Editing a nanobody against a cysteine-rich CPCC protein

The starting design is a 125-residue nanobody directed at a cysteine-rich CPCC domain-containing protein from Bacillota. No experiment stands behind these structures or outcomes; all are computed predictions.

Target: MKKYQCPCCGYFTYNVPANEDCGYICPVCFWENDPFIASDNESSDSNHGITLKEAKLNFSTFGACEKEMVCYVRLPRDDEKEIS

Starting nanobody: EVQLVESGGGVVQPGGSLRLSCAASGFTIGDYNTYWYRQAAGIERELIAAIKTSGSTFYVDSVKGRFTISRDNSENTMYLQMNSLRAEDTGLYYCARQDQIIVRGRLIYLIEFSWGQGTLVTVSS

In silico complex, binder last:
Amino acid sequence: MKKYQCPCCGYFTYNVPANEDCGYICPVCFWENDPFIASDNESSDSNHGITLKEAKLNFSTFGACEKEMVCYVRLPRDDEKEIS
Amino acid sequence: EVQLVESGGGVVQPGGSLRLSCAASGFTIGDYNTYWYRQAAGIERELIAAIKTSGSTFYVDSVKGRFTISRDNSENTMYLQMNSLRAEDTGLYYCARQDQIIVRGRLIYLIEFSWGQGTLVTVSS
Repeated sequence: MKKYQCPCCGYFTYNVPANEDCGYICPVCFWENDPFIASDNESSDSNHGITLKEAKLNFSTFGACEKEMVCYVRLPRDDEKEIS
Repeated sequence: EVQLVESGGGVVQPGGSLRLSCAASGFTIGDYNTYWYRQAAGIERELIAAIKTSGSTFYVDSVKGRFTISRDNSENTMYLQMNSLRAEDTGLYYCARQDQIIVRGRLIYLIEFSWGQGTLVTVSS
């Protein structure tokens, strides 16, 4: 089954391309997919107003798209680390 | 108790129309993001349409222009109007609610959805 990269963390957690989904939450970084944003600098209502650029930095810093999500995430599985 | 009950499925000719209903109980439908999914035989559930609390709607490309999602808050019900039906639209249609919690005044959306039992749509000649 083909997997697609999460726009925030880059792990292959998505079952469909991000532009074809609304409301999926990546289990690794907790970013909620938002098909309404057009750029990394656009505020995402589904993610409490943060941008994808901020979410990427947050993930690299403390392991989740937002600080409050740290207790909800999990580490990526081996099959999420590469194209399947 | 949170419940979602779909109705309105049936057998229809290609090019026909159906209106599906999702009656919600145990929560106010307008306070939650809600979705229609469908599952054809041997395939995983796929998103069809969404209506967000803001009223914003999303459709996957395969149904855009043919299907319309809406809700009636006074009836606590979400709808899916399906026009120009095709054989590939055959499947079990589920309505779903994205679960959410409030922590210290902040709304957090959850991975978990609450699901109905589904209503069958068959498009055949």

Numbering is sequential along each chain, not an antibody scheme. In CDR2, binder Phe58 lies against target Glu20, Asp21, Cys22 and Pro35, while binder Lys52 pairs with target Glu32. CDR3 reaches an acidic spot at target Glu66 and Glu68, and a nonpolar patch at target Ile25, Pro27 and Phe30. Each mutant is built on, and compared with, the best design so far, called the parent.

1. Threonine 57 to serine comes with arginine 106 to aspartate. The threonine grazes target Phe36; the arginine hydrogen-bonds to target His48 and forms salt bridges with Glu66 and Glu68. Incorporating both is predicted to reduce affinity sharply. No reliable pose emerges, plausibly because a negative charge now faces two glutamates.

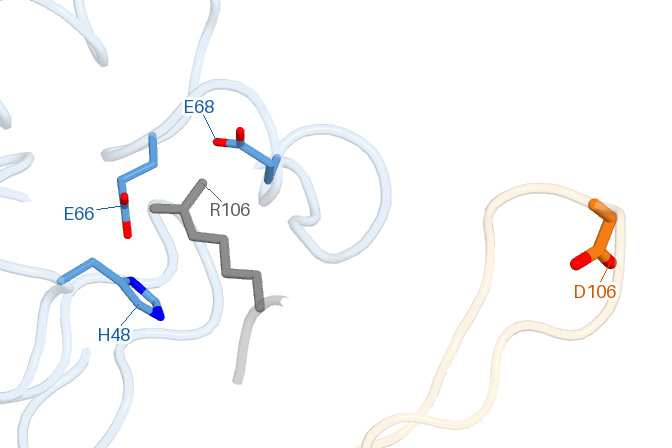
Arginine 106 to aspartate, overlaid on the parent's pose near target His48, Glu66 and Glu68 (old side chain gray, new orange, target blue). Dashes in these pictures mark polar contacts in a single prediction; the text counts only contacts that most of the models share.

2. Arginine 106 to glutamate accompanies leucine 107 to tyrosine. Both old residues hydrogen-bond to target His48, the leucine through its backbone. Predicted affinity: much worse. The complex cannot be placed confidently, and charge reversal is again the suspect, though neither edit is isolated.

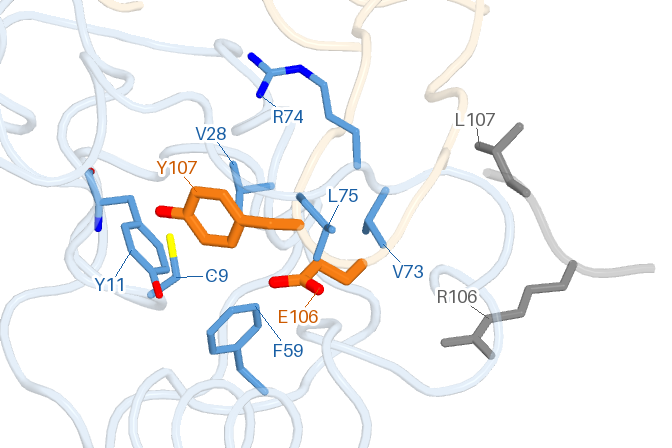
Arginine 106 to glutamate and leucine 107 to tyrosine, overlaid on the parent's pose, with target residues including Tyr11, Phe59 and Arg74.

3. Tyrosine 109 to arginine replaces a ring that only brushes target Ile25, Phe30, Glu32 and Ser46. The result is a tighter predicted binder and becomes the parent. Arg109 forms a salt bridge with target Glu32, probably worth more here than the ring's glancing contacts.

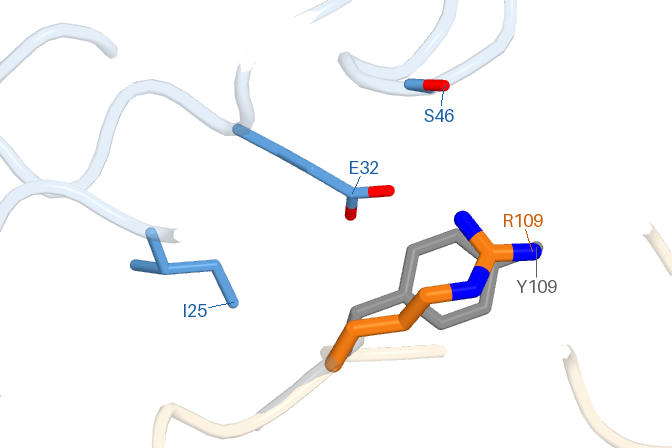
Tyrosine 109 to arginine, with target Ile25, Glu32 and Ser46.

4. Tyrosine 35 to threonine joins phenylalanine 58 to tryptophan. The tyrosine rests on target Gly23, the phenylalanine on target Glu20 through Cys22 and Pro35. Modelled effect on binding: severe impairment. No dependable pose results; tryptophan may be too bulky, or threonine a poor substitute for a ring.

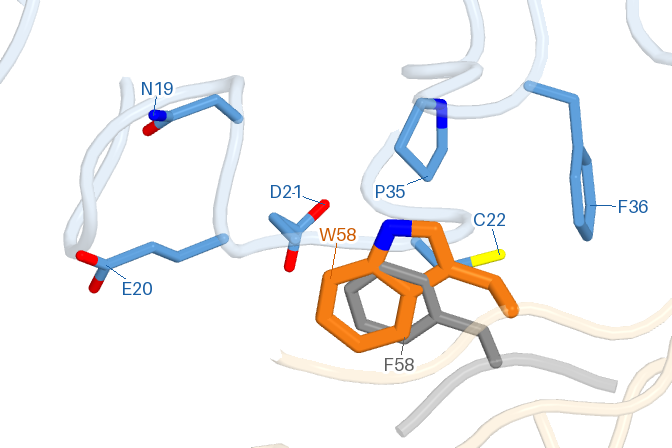
Phenylalanine 58 to tryptophan, with target Asn19 through Cys22, Pro35 and Phe36.

5. Isoleucine 111 to proline alters the residue covering target Ile25, Pro27 and Phe30. Incorporating it is expected to reduce affinity. Proline keeps target Ile25 and Phe30 but loses Pro27, suggesting a poorer fit in this parent's loop.

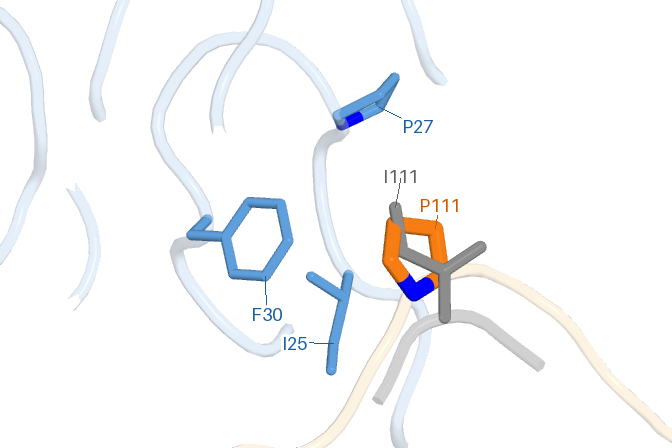
Isoleucine 111 to proline, with target Ile25, Pro27 and Phe30.

6. Glutamine 98 to lysine comes with isoleucine 111 to asparagine. The glutamine hydrogen-bonds to the target's Gly23 backbone, and the isoleucine covers the nonpolar patch. Computed affinity: worsened. Lys98 keeps that bond, while Asn111 meets target Tyr24 and bonds to Ile25's backbone but leaves Pro27 and Phe30. Binder Lys52 also trades target Glu32 for Asp45. Lost nonpolar packing may outweigh the new contacts.

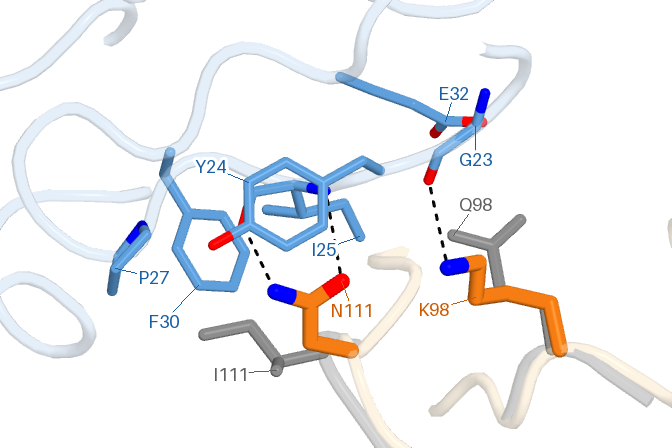
Glutamine 98 to lysine and isoleucine 111 to asparagine, with target Gly23 through Ile25, Pro27, Phe30 and Glu32.

7. Phenylalanine 58 to tyrosine and arginine 109 to isoleucine alter the ring beside target Pro35 and a salt bridge to target Glu32. The result is a far looser predicted binder, without a trustworthy pose. Isoleucine cannot pair with glutamate, which may contribute.

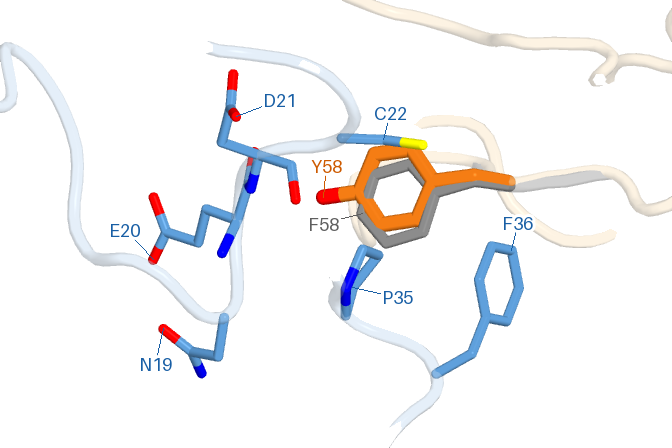
Phenylalanine 58 to tyrosine, overlaid on the parent's pose near target Asn19 through Cys22, Pro35 and Phe36.

8. Arginine 104 to asparagine changes a residue with no lasting target contact. Predicted effect: a wash, so the parent stays. Asparagine makes no stable contact either, which probably explains the indifference.

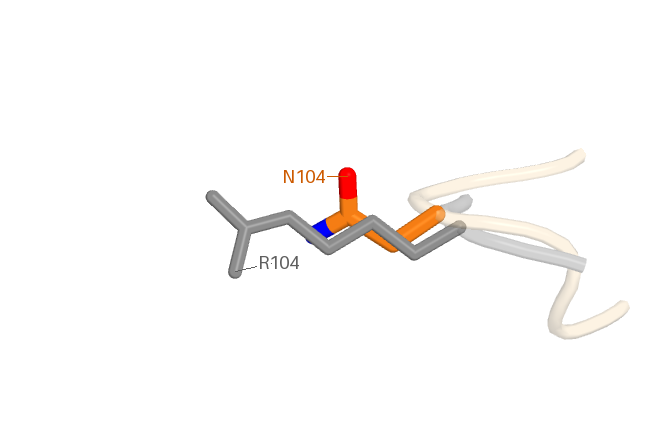
Arginine 104 to asparagine, with no target residue near enough to draw.

9. Lysine 52 to arginine accompanies glutamine 98 to arginine. The lysine engages target Glu32 and Ser46, the glutamine the target's Gly23 backbone. Incorporating both is predicted to boost affinity, and they carry forward. Arg52 keeps target Ser46, pairs with Asp34 instead of Glu32 and lies against Phe36. Arg98 keeps the backbone bond and adds packing against target Ile25. Arginine's reach and flat charged tip may help at either site.

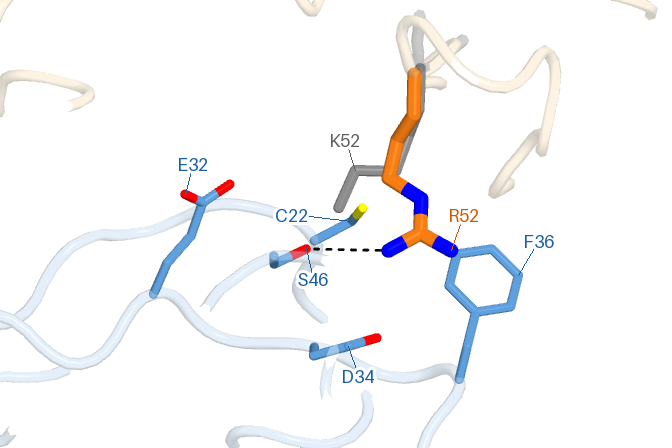
Lysine 52 to arginine, with target Cys22, Glu32, Asp34, Phe36 and Ser46.

10. Arginine 52 to tyrosine joins isoleucine 111 to glycine, replacing the partners of target Asp34 and the nonpolar patch. Modelled affinity: worsened. Tyr52 contacts target Cys22 and Phe36 and hydrogen-bonds to Glu32, while Gly111 scarcely reaches the patch. The missing salt bridge and lost packing could both matter.

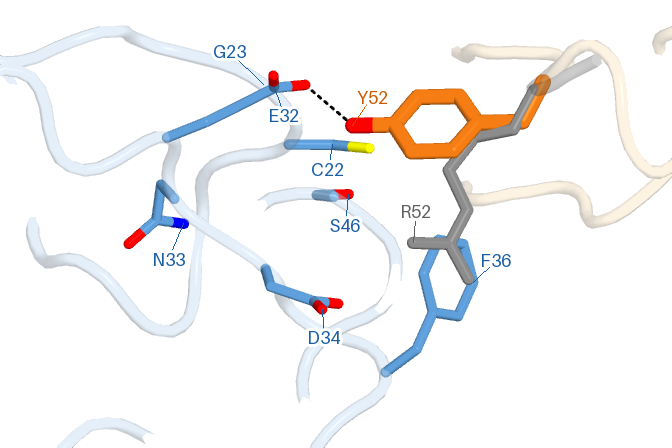
Arginine 52 to tyrosine, with target residues including Cys22, Glu32, Asp34 and Phe36.

11. Arginine 104 to asparagine returns with leucine 107 to isoleucine. Of the old residues, only the leucine holds the target, at His48. The mutant is predicted to bind about as tightly as the parent, which stays. Ile107 retains the backbone hydrogen bond, which presumably depends little on this side-chain swap.

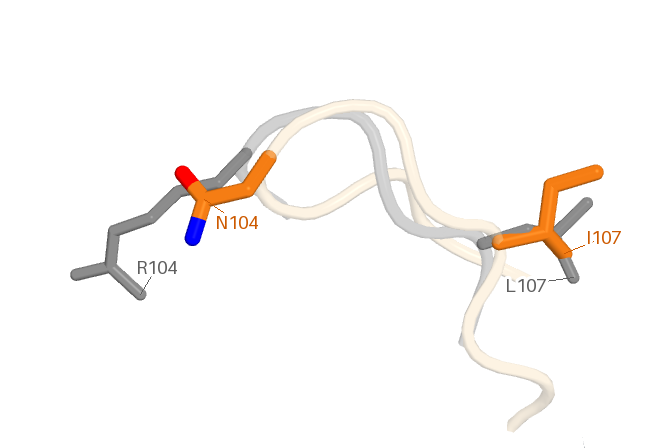
Arginine 104 to asparagine and leucine 107 to isoleucine, with no target residue near enough to draw.

12. Arginine 52 to leucine comes with arginine 98 to tyrosine. The first arginine touches target Asp34, Phe36 and Ser46, the second target Gly23 and Ile25. Expected effect on binding: severe impairment. No convincing pose remains, perhaps because two positive charges vanish beside an acidic surface.

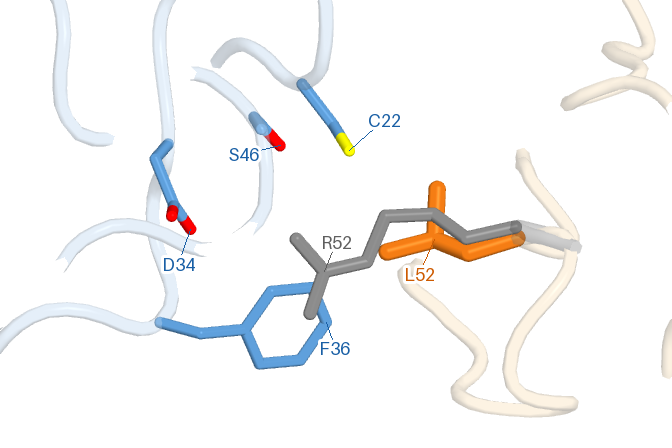
Arginine 52 to leucine, overlaid on the parent's pose near target Cys22, Asp34, Phe36 and Ser46.

13. Isoleucine 111 to proline returns with phenylalanine 113 to leucine. The isoleucine covers the nonpolar patch; the phenylalanine has no persistent target contact. Incorporating both is predicted to boost affinity, giving a new parent. Pro111 now covers target Pro27 as well as Ile25 and Phe30, while Leu113 stays off the interface. Binder Val103 gains target Tyr72, and binder Ile108 gains target Phe30 and Glu68. Since proline alone fares worse in mutant 5, Leu113 or the arginines adopted since may help the loop settle differently.

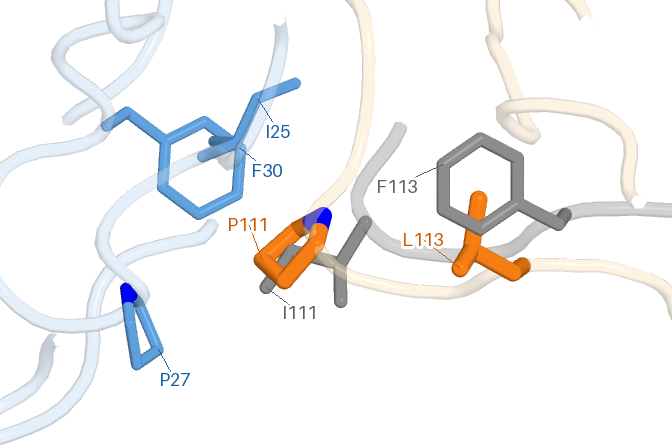
Isoleucine 111 to proline and phenylalanine 113 to leucine, with target Ile25, Pro27 and Phe30.

14. Valine 103 to isoleucine and proline 111 to asparagine alter residues resting on target Tyr72 and the nonpolar patch, respectively. Computed affinity: worsened. Ile103 keeps its contact, but Asn111 exchanges packing for a hydrogen bond to the target's Ile25 backbone. As in mutant 6, that looks a poor trade.

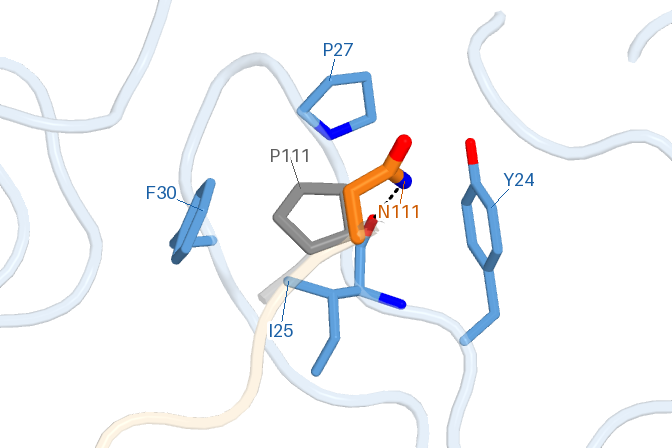
Proline 111 to asparagine, with target Tyr24, Ile25, Pro27 and Phe30.

15. Tyrosine 35 to leucine accompanies phenylalanine 58 to tyrosine. The old tyrosine skims target Cys22 and Gly23; the phenylalanine covers target Glu20 through Cys22, Pro35 and Phe36. Predicted binding is about as tight as the parent's, and neither edit is kept. Leu35 grazes target Cys22 and Tyr58 preserves the ring's contacts, hinting that isoleucine 109 is the larger problem in mutant 7.

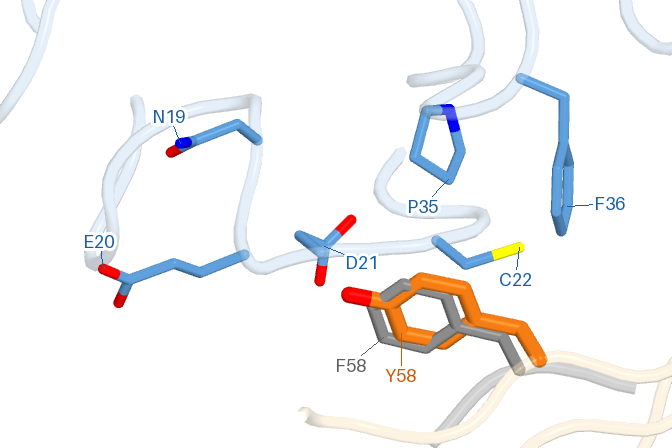
Phenylalanine 58 to tyrosine, with target Asn19 through Cys22, Pro35 and Phe36.

16. Threonine 57 to phenylalanine enlarges a residue that just reaches target Phe36. Modelled effect: a wash, leaving the parent unchanged. The ring's contact is equally marginal, suggesting a position at the interface's edge.

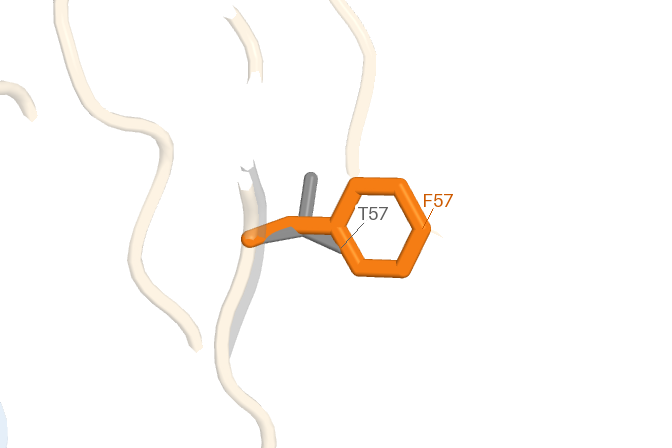
Threonine 57 to phenylalanine, with no target residue near enough to draw.

17. Arginine 52 to lysine and arginine 109 to tyrosine revert the partners of target Asp34 and Glu32. Incorporating both is predicted to leave affinity about the same, so the parent stays. Lys52 takes over target Glu32, and Tyr109 leans on target Ile25. Apparently either binder position can supply that glutamate's countercharge.

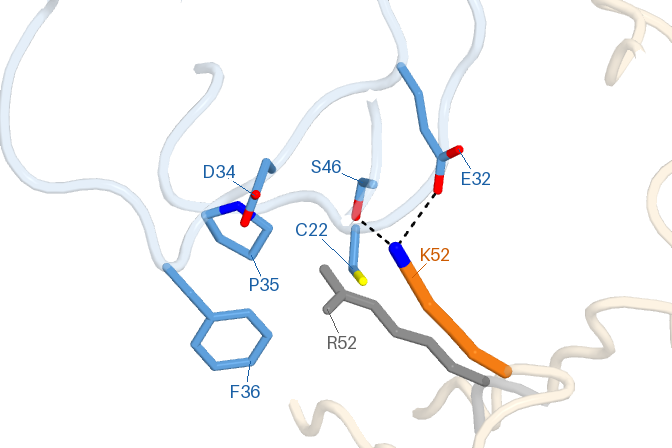
Arginine 52 to lysine, with target residues including Glu32, Asp34, Phe36 and Ser46.

The best design is mutant 13, carrying Arg52, Arg98, Arg109, Pro111 and Leu113. Its interface is confidently modelled, and it is predicted to bind far better than the start.

Final nanobody: EVQLVESGGGVVQPGGSLRLSCAASGFTIGDYNTYWYRQAAGIERELIAAIRTSGSTFYVDSVKGRFTISRDNSENTMYLQMNSLRAEDTGLYYCARRDQIIVRGRLIRLPELSWGQGTLVTVSS

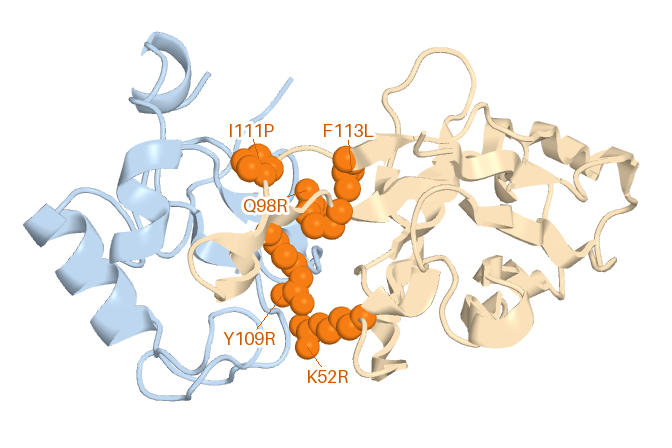
The final complex, target pale blue and binder pale orange, with side chains that differ from the start as orange spheres.

The predictions favor positive charge facing this target's acids: binder Arg106 at target Glu66 and Glu68, and binder Arg109 or Lys52 at target Glu32. With arginine at 109, binder Arg52 can serve target Asp34, while binder Arg98 reaches target Gly23 and Ile25. They also favor phenylalanine or tyrosine at binder 58, and nonpolar cover from binder 111, using isoleucine or, in a suitable loop, proline. Binder 57 and 104 appear tolerant. The changes to avoid, each seen only alongside another edit, are acids at 106, asparagine or glycine at 111, isoleucine at 109, uncharged replacements for arginines 52 and 98, and tryptophan 58 combined with threonine 35.